Researcher: What is the target, and where does the binder sit? These are the starting sequences.

Target: MTKLRVDFFTISLDGYGAGPNQSLDNPLGVGGESLHDWFVVTRAFRHMAGQNDGETGIDNDFAERGTKNLGAFIMGRNMFGPPQGGNWVNDTWKGWWGDNPPYHGPVFILTHYPRASITMEGGTTFHFVNDGIHAALKRATEAANGKDIRLAGGVATIRQYLQAGLIDQLHIPISPIILGTGEALFSGIDLLKLGYVVTEHVPTARATHIVLAKRK

Nanobody: QVQLQESGGGLVQAGGSLRLSCAASGRTSIINGMGWFRKAPGKEREFVAAINLKFNLTYYADSVKGRFAFSRDNAKNTVYLQMNSLKPEDTAVYYCVATRALFPPGRSEGNYDYWGQGTQVTVSS

This is the structural model for those sequences.
């Protein structure tokens, strides 16, 4: 059965998935790049970035799990970029990953501003969906062909799917930083009422890994 | 916008070394990657090397691996390309490039938003 998963979506200790004022100048928001200190050292990230190094261990085990058994991806407009939204005035933009992004499959981007699909090297195709979260999920499920779907982010998009009760599992690393403000992932959301339980709670030197899943 | 200024080109004998510099100015906070392309006479422009400035990841064309190396001076918004063991086939105009892409820059020209004017490197036999 196809699952919608959030994988390695990091929040600060005080609950923010991005700093304030995300922009081209600050793609992760002010102070937000430090959220990912645990991730960028892992073998999983280094492989996504075209390197053959990186650390193994518990952090890497969680990162690698998040890359497996995926047939499709969903993300919000800001996760694709450029930030600020609106009409597609910079039509040369192909995302944050260069010409061979690590998805290697169909990626459905939620936006109010439709545009033509973009075919990338390495098997990634970006599709732009203006029909809302249910339409994107339907298309991603069909494209996944029995595999899972990664809901890549950002915070607002994850919140929409979460409040609609559509997310099967979330891997949420908690980075030991305080942002004080920014994009709050769980503000106003009662995870227990939505039927989520903690299935894993694993600390490392760089992060605390929480896995939340719906009860069966 | 962003402007890129190359320097350090010149004439050198085979087996020699040169160090290219590229200084970025303007709205440099939006640049997450920098690199080099080169155009030799009679050839298409080709990828040489790139660096991801946020994660400090470097990439090299196979033809330059082990001979060319990046370094950087963040205070001056400058990257350097140390070119050692130069060969006549390294003769080209070298263009500094920069991208807004947050992750490792691609090898194609289309991923680079900003281009310098180029600096000539000539390697004599």

Modeller: It is a bacterial protein containing a bifunctional deaminase-reductase C-terminal domain. Its site spans a loop around D25, helical residues including V40 and F45, and a loop carrying W96, W97 and D99. Numbering is sequential along each chain, with no antibody scheme. All structures and binding outcomes here are predicted rather than measured.

Researcher: What is the net effect of F55L+L57R on binding?

Modeller: A large predicted loss, so the starting design remains the baseline. In CDR2, F55 rests against target V40 and F45, and L57 against target R46 and Q51. The variant has no reliable pose to interpret, though a smaller side chain at 55 or a positive charge near target R46 could be responsible.

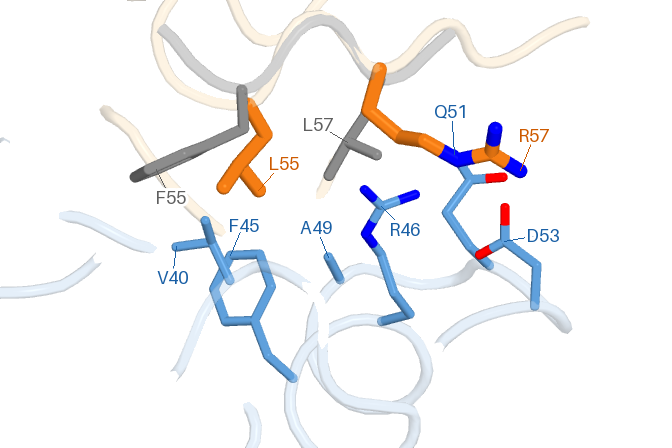
F55L+L57R laid onto the earlier pose, with old side chains gray, new ones orange, and target residues including V40, F45 and R46 blue. Only one of the repeated predictions is pictured each time, with dashes for its possible hydrogen bonds; the description keeps to bonds found in a majority of the models.

Researcher: Is F55W+Y59F+S108R a neutral change?

Modeller: No, it is predicted to help, and becomes the baseline. In a shifted pose, W55 lies against target L28, E33, H36 and V40, and hydrogen-bonds to the E33 backbone, which a phenylalanine ring cannot do. F59 loses tyrosine's hydrogen bond to target A49 but still touches it. In CDR3, R108 trades serine's hydrogen bonds to target D99 for a salt bridge with E121. The larger ring and the charge pair may both contribute.

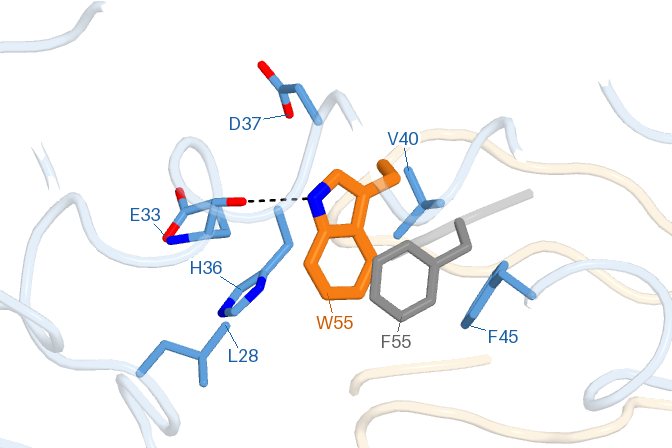
F55W with target L28, E33, H36 and V40.

Researcher: Does K54R+P105L reduce affinity?

Modeller: No, predicted affinity is about the same, and the baseline stands. R54 hydrogen-bonds to the backbone of target D25, which lysine only grazes. L105 reaches target A49 and W97, where proline has no lasting contact. The contacts don't explain why these additions bring no gain.

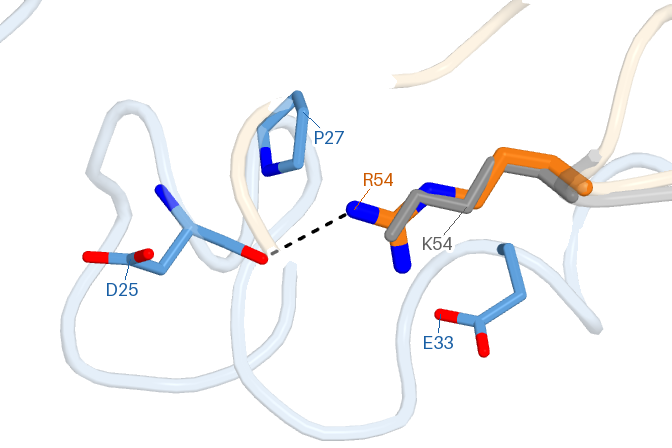
K54R with target D25, P27 and E33.

Researcher: What is the expected effect of R27W+F103L+R107S?

Modeller: It is expected to diminish binding and is dropped. In CDR1, W27 forfeits the salt bridge to target D25. F103 nestles against target F45, W96 and W97, bonding backbone to backbone with W96, whereas L103 keeps only W97 as the pose shifts. Binder position 107 is marginal either way, so the other mutations are likelier causes.

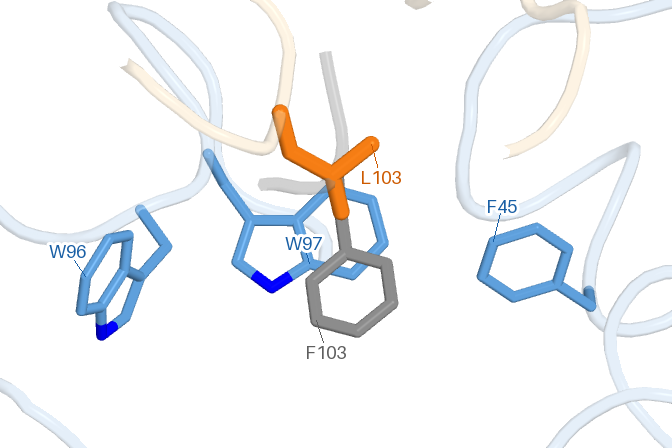
F103L with target F45, W96 and W97.

Researcher: After P104I+P105L, does the binder attach better?

Modeller: Yes, it is modelled as attaching better, and both mutations carry forward. The two prolines have little contact, while I104 meets target W97 and L105 meets target A49 and Q51, adding a backbone hydrogen bond to Q51. Replacing both may let CDR3 settle its hydrophobic side chains onto the surface. P105L brings no gain alongside K54R, so context seems to matter.

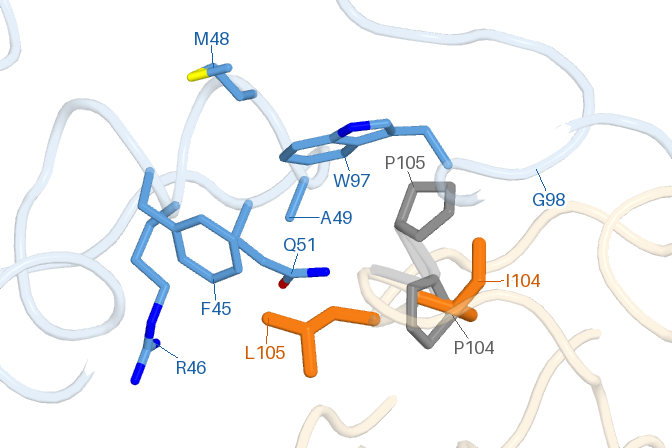
P104I+P105L with target F45, A49, Q51 and W97.

Researcher: What net effect does F103W+L105Y have?

Modeller: A predicted loss, so the baseline holds. W103 touches target W93 and W96 but gives up F45, W97 and the backbone bond. Y105 leaves target A49 and Q51, and the shifted pose breaks the bonds from binder R27 and S29 to target D25. The larger rings may not fit the earlier arrangement.

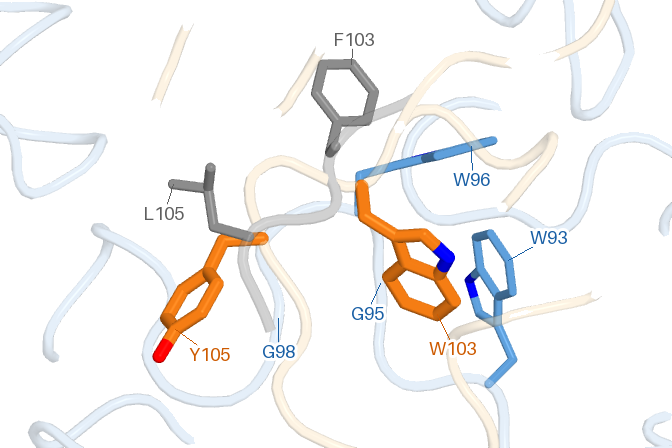
F103W+L105Y with target W93, W96 and G98, the old binder laid onto the new pose.

Researcher: Is L102F+L105G neutral for binding?

Modeller: No, it is computed to be detrimental and is set aside. L102 fits against target P27, L28 and W96, pairing with the W96 backbone. In a shifted pose, F102 keeps target P27 but pairs with L24 instead. G105 has no side chain to lay on target A49 and Q51. Both leucines plausibly help seat CDR3.

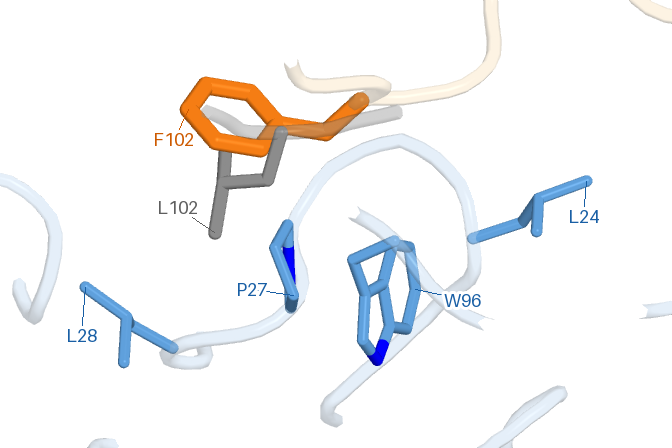
L102F with target L24, P27, L28 and W96.

Researcher: Does S29D+G110T lower affinity?

Modeller: Yes, predicted affinity falls, and neither mutation is kept. The binder takes a different pose, losing the hydrogen bonds from S29 to target D25 and from the G110 backbone to target K94. Aspartate may be repelled by target D25, and threonine may restrict a backbone shape that glycine allows.

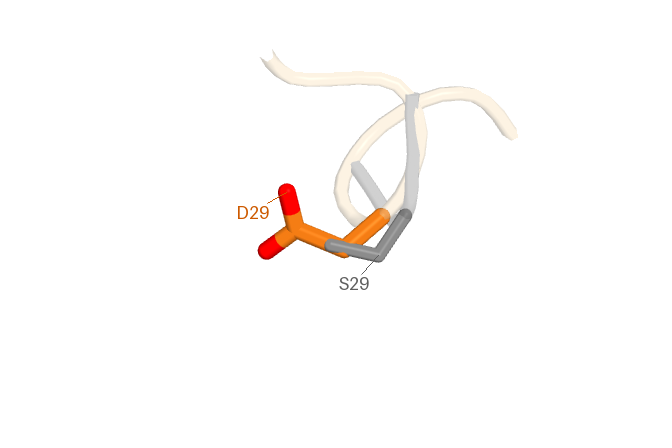
S29D, with the old binder laid onto the new pose and no target residue near enough to draw.

Researcher: What should I expect from L102I+R108S+N111T?

Modeller: It is expected to diminish binding greatly, so the baseline stays. In a different pose, I102 loses target W96 and only brushes D25 and P27. S108 gives up arginine's salt bridges to target D99 and E121, and T111 loses a hydrogen bond to the D99 backbone. Several CDR3 anchors go together, which probably accounts for the size of the loss.

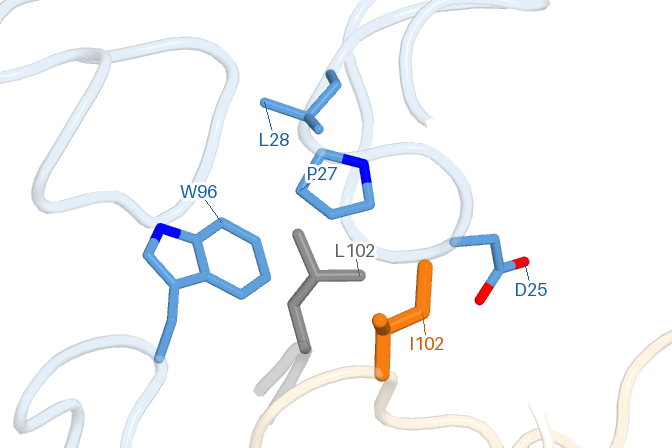
L102I with target D25, P27, L28 and W96.

Researcher: Does A101G+F103L make the binder attach better?

Modeller: No, it is predicted to attach less well and is discarded. G101 loses alanine's contact with target W96, while L103 touches W96 but loses F45, W97 and the backbone bond. The pose shifts too. The smaller side chains probably cover this aromatic patch less fully.

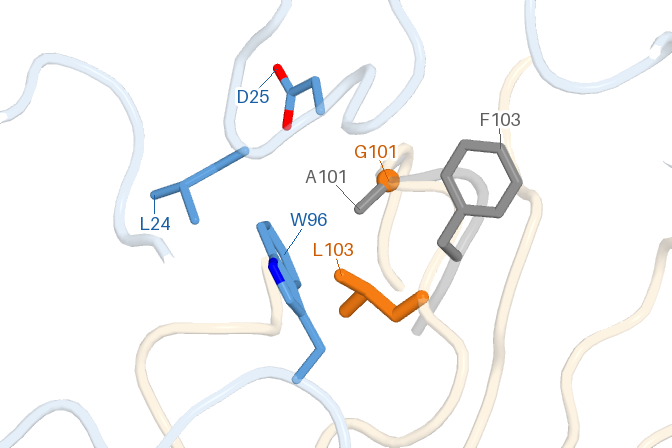
A101G+F103L with target L24, D25 and W96, the old binder laid onto the new pose.

Researcher: What is the net effect of S29N+N32Y+F103T?

Modeller: Essentially none is predicted, and the baseline is unchanged. The pose is different: N29 lets go of target D25, but Y32 leans on that residue and hydrogen-bonds to its backbone. T103 touches target W93 and W96, leaving F45 and W97. The tyrosine may offset the losses, though no variant isolates it.

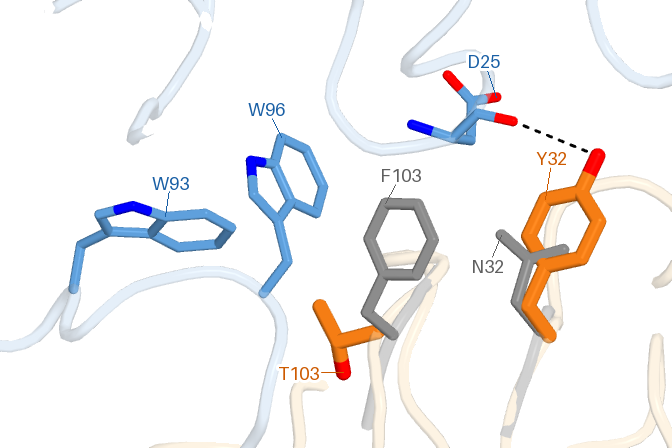
N32Y+F103T with target D25, W93 and W96, the old binder laid onto the new pose.

Researcher: Is W55Y+R108T a neutral change?

Modeller: No, it is predicted to be highly detrimental and is dropped. As the pose shifts, Y55 keeps target V40 and gains a backbone bond to R46, but loses L28, E33 and H36. T108 cannot form salt bridges with target D99 and E121. This suggests that the tryptophan, the positive charge or both are important.

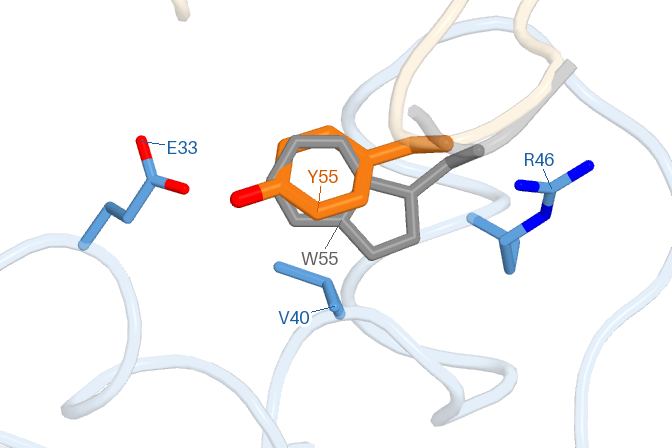
W55Y with target E33, V40 and R46, the old binder laid onto the new pose.

Researcher: Does S29T+R107G reduce affinity?

Modeller: No, it raises predicted affinity and becomes the baseline. T29 touches and hydrogen-bonds to target D25 just as serine does, and binder position 107 has no lasting contact before or after. The contacts don't explain the gain, although an effect on loop shape is possible.

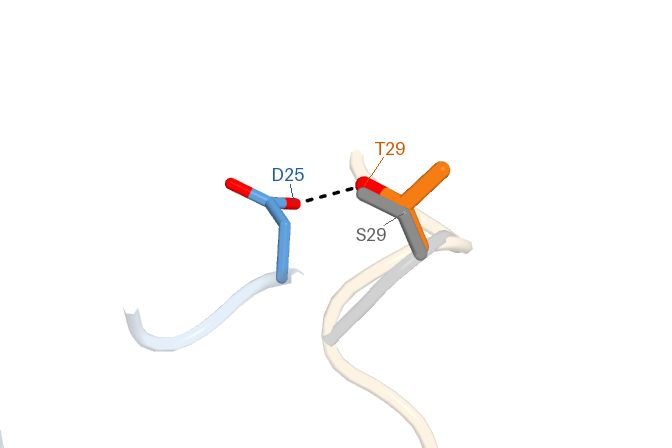
S29T with target D25.

Researcher: What is the expected effect of I104V+R108K?

Modeller: It is expected to have little effect, so the baseline stands. The shorter V104 only skims target W97. K108 forms a salt bridge with target E121, whereas the baseline's arginine pairs with D99. Either positive side chain seems to suit this acidic patch.

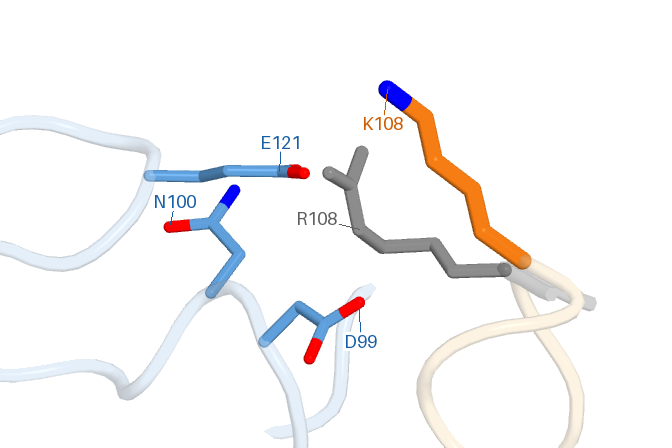
R108K with target D99, N100 and E121.

Researcher: With R27N+A101V, does the binder attach better?

Modeller: No, it is modelled as attaching less well and is not kept. N27 loses the salt bridge to target D25. V101 meets target W97 and G98 instead of W96, and binder L105 loses target F45 and Q51. The missing charge, the extra bulk in CDR3 or both could be the cause.

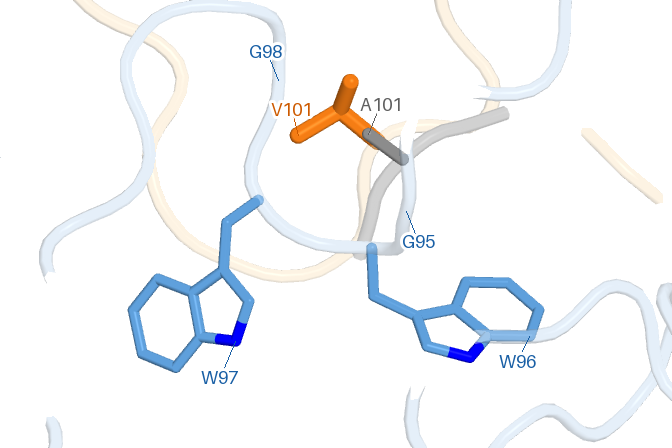
A101V with target W96, W97 and G98.

Researcher: What net effect does R27W+L105W have?

Modeller: A large predicted loss, leaving the baseline in place. W27 again gives up the salt bridge to target D25. L105 fits against target F45, R46, A49 and Q51, whereas W105 rests only on W97 in a different pose. Tryptophan may be too large for the leucine's place.

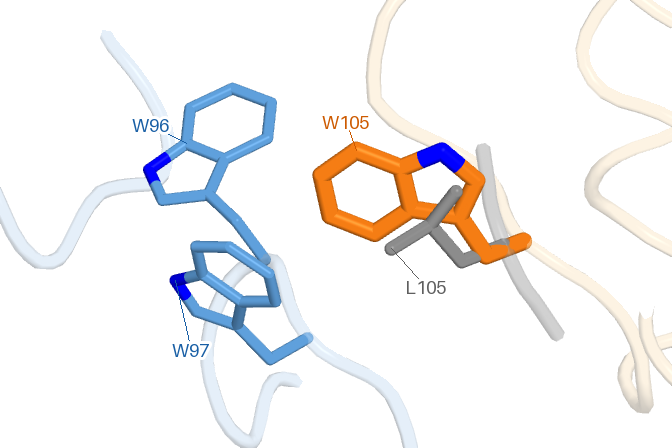
L105W with target W96 and W97, the old binder laid onto the new pose.

Researcher: Is L57E+R100I+G110N neutral for binding?

Modeller: No, it is computed to be detrimental and is set aside. E57 keeps target V40 and gains a salt bridge to R46, while I100 keeps target W93 but loses one to D91. Binder position 110 stays marginal. Elsewhere, I104 loses target W97 and L105 loses target Q51, so the new charge pair apparently cannot make up for a loosened CDR3.

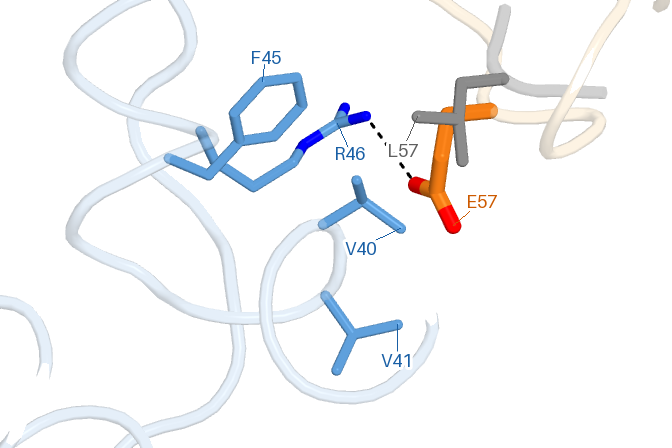
L57E with target V40, F45 and R46.

Researcher: Which design is best overall?

Modeller: The one carrying S29T+F55W+Y59F+P104I+P105L+R107G+S108R. It is predicted to bind far better than the start, with a confidently modelled interface.

Its sequence: QVQLQESGGGLVQAGGSLRLSCAASGRTTIINGMGWFRKAPGKEREFVAAINLKWNLTFYADSVKGRFAFSRDNAKNTVYLQMNSLKPEDTAVYYCVATRALFILGGREGNYDYWGQGTQVTVSS

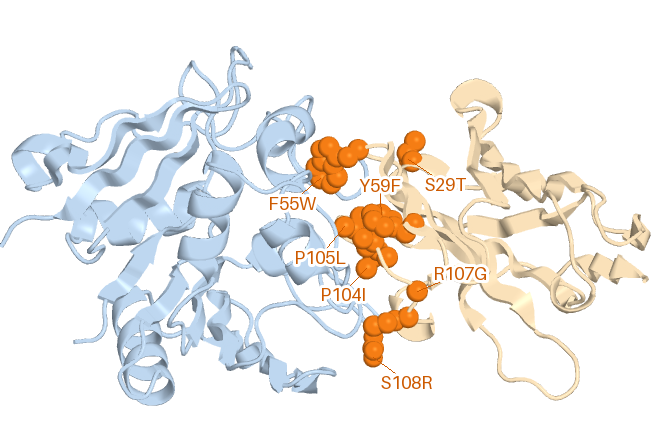
The final complex, with the target pale blue, the binder pale orange and side chains that differ from the start as orange spheres.

Researcher: What does this target want from a binder?

Modeller: The predictions favor a hydrophobic CDR3 stretch across target F45, W96 and W97: small A101, aromatic F103 and aliphatic residues at 102, 104 and 105, with backbone bonds to target W96. In CDR2 they favor W55 against target L28, E33, H36 and V40. Around that core, they favor partners for acidic residues: R27 and the T29 hydroxyl for target D25, R100 for target D91, and arginine or lysine at 108 for target D99 or E121.

They disfavor removing those positive charges, putting an acid at binder position 29, shrinking 55, or introducing larger rings at 102, 103 or 105. Both F103L variants also fare worse, though F103T is tolerated alongside S29N+N32Y in another pose. Every variant combines mutations, so each preference at a single position is an inference.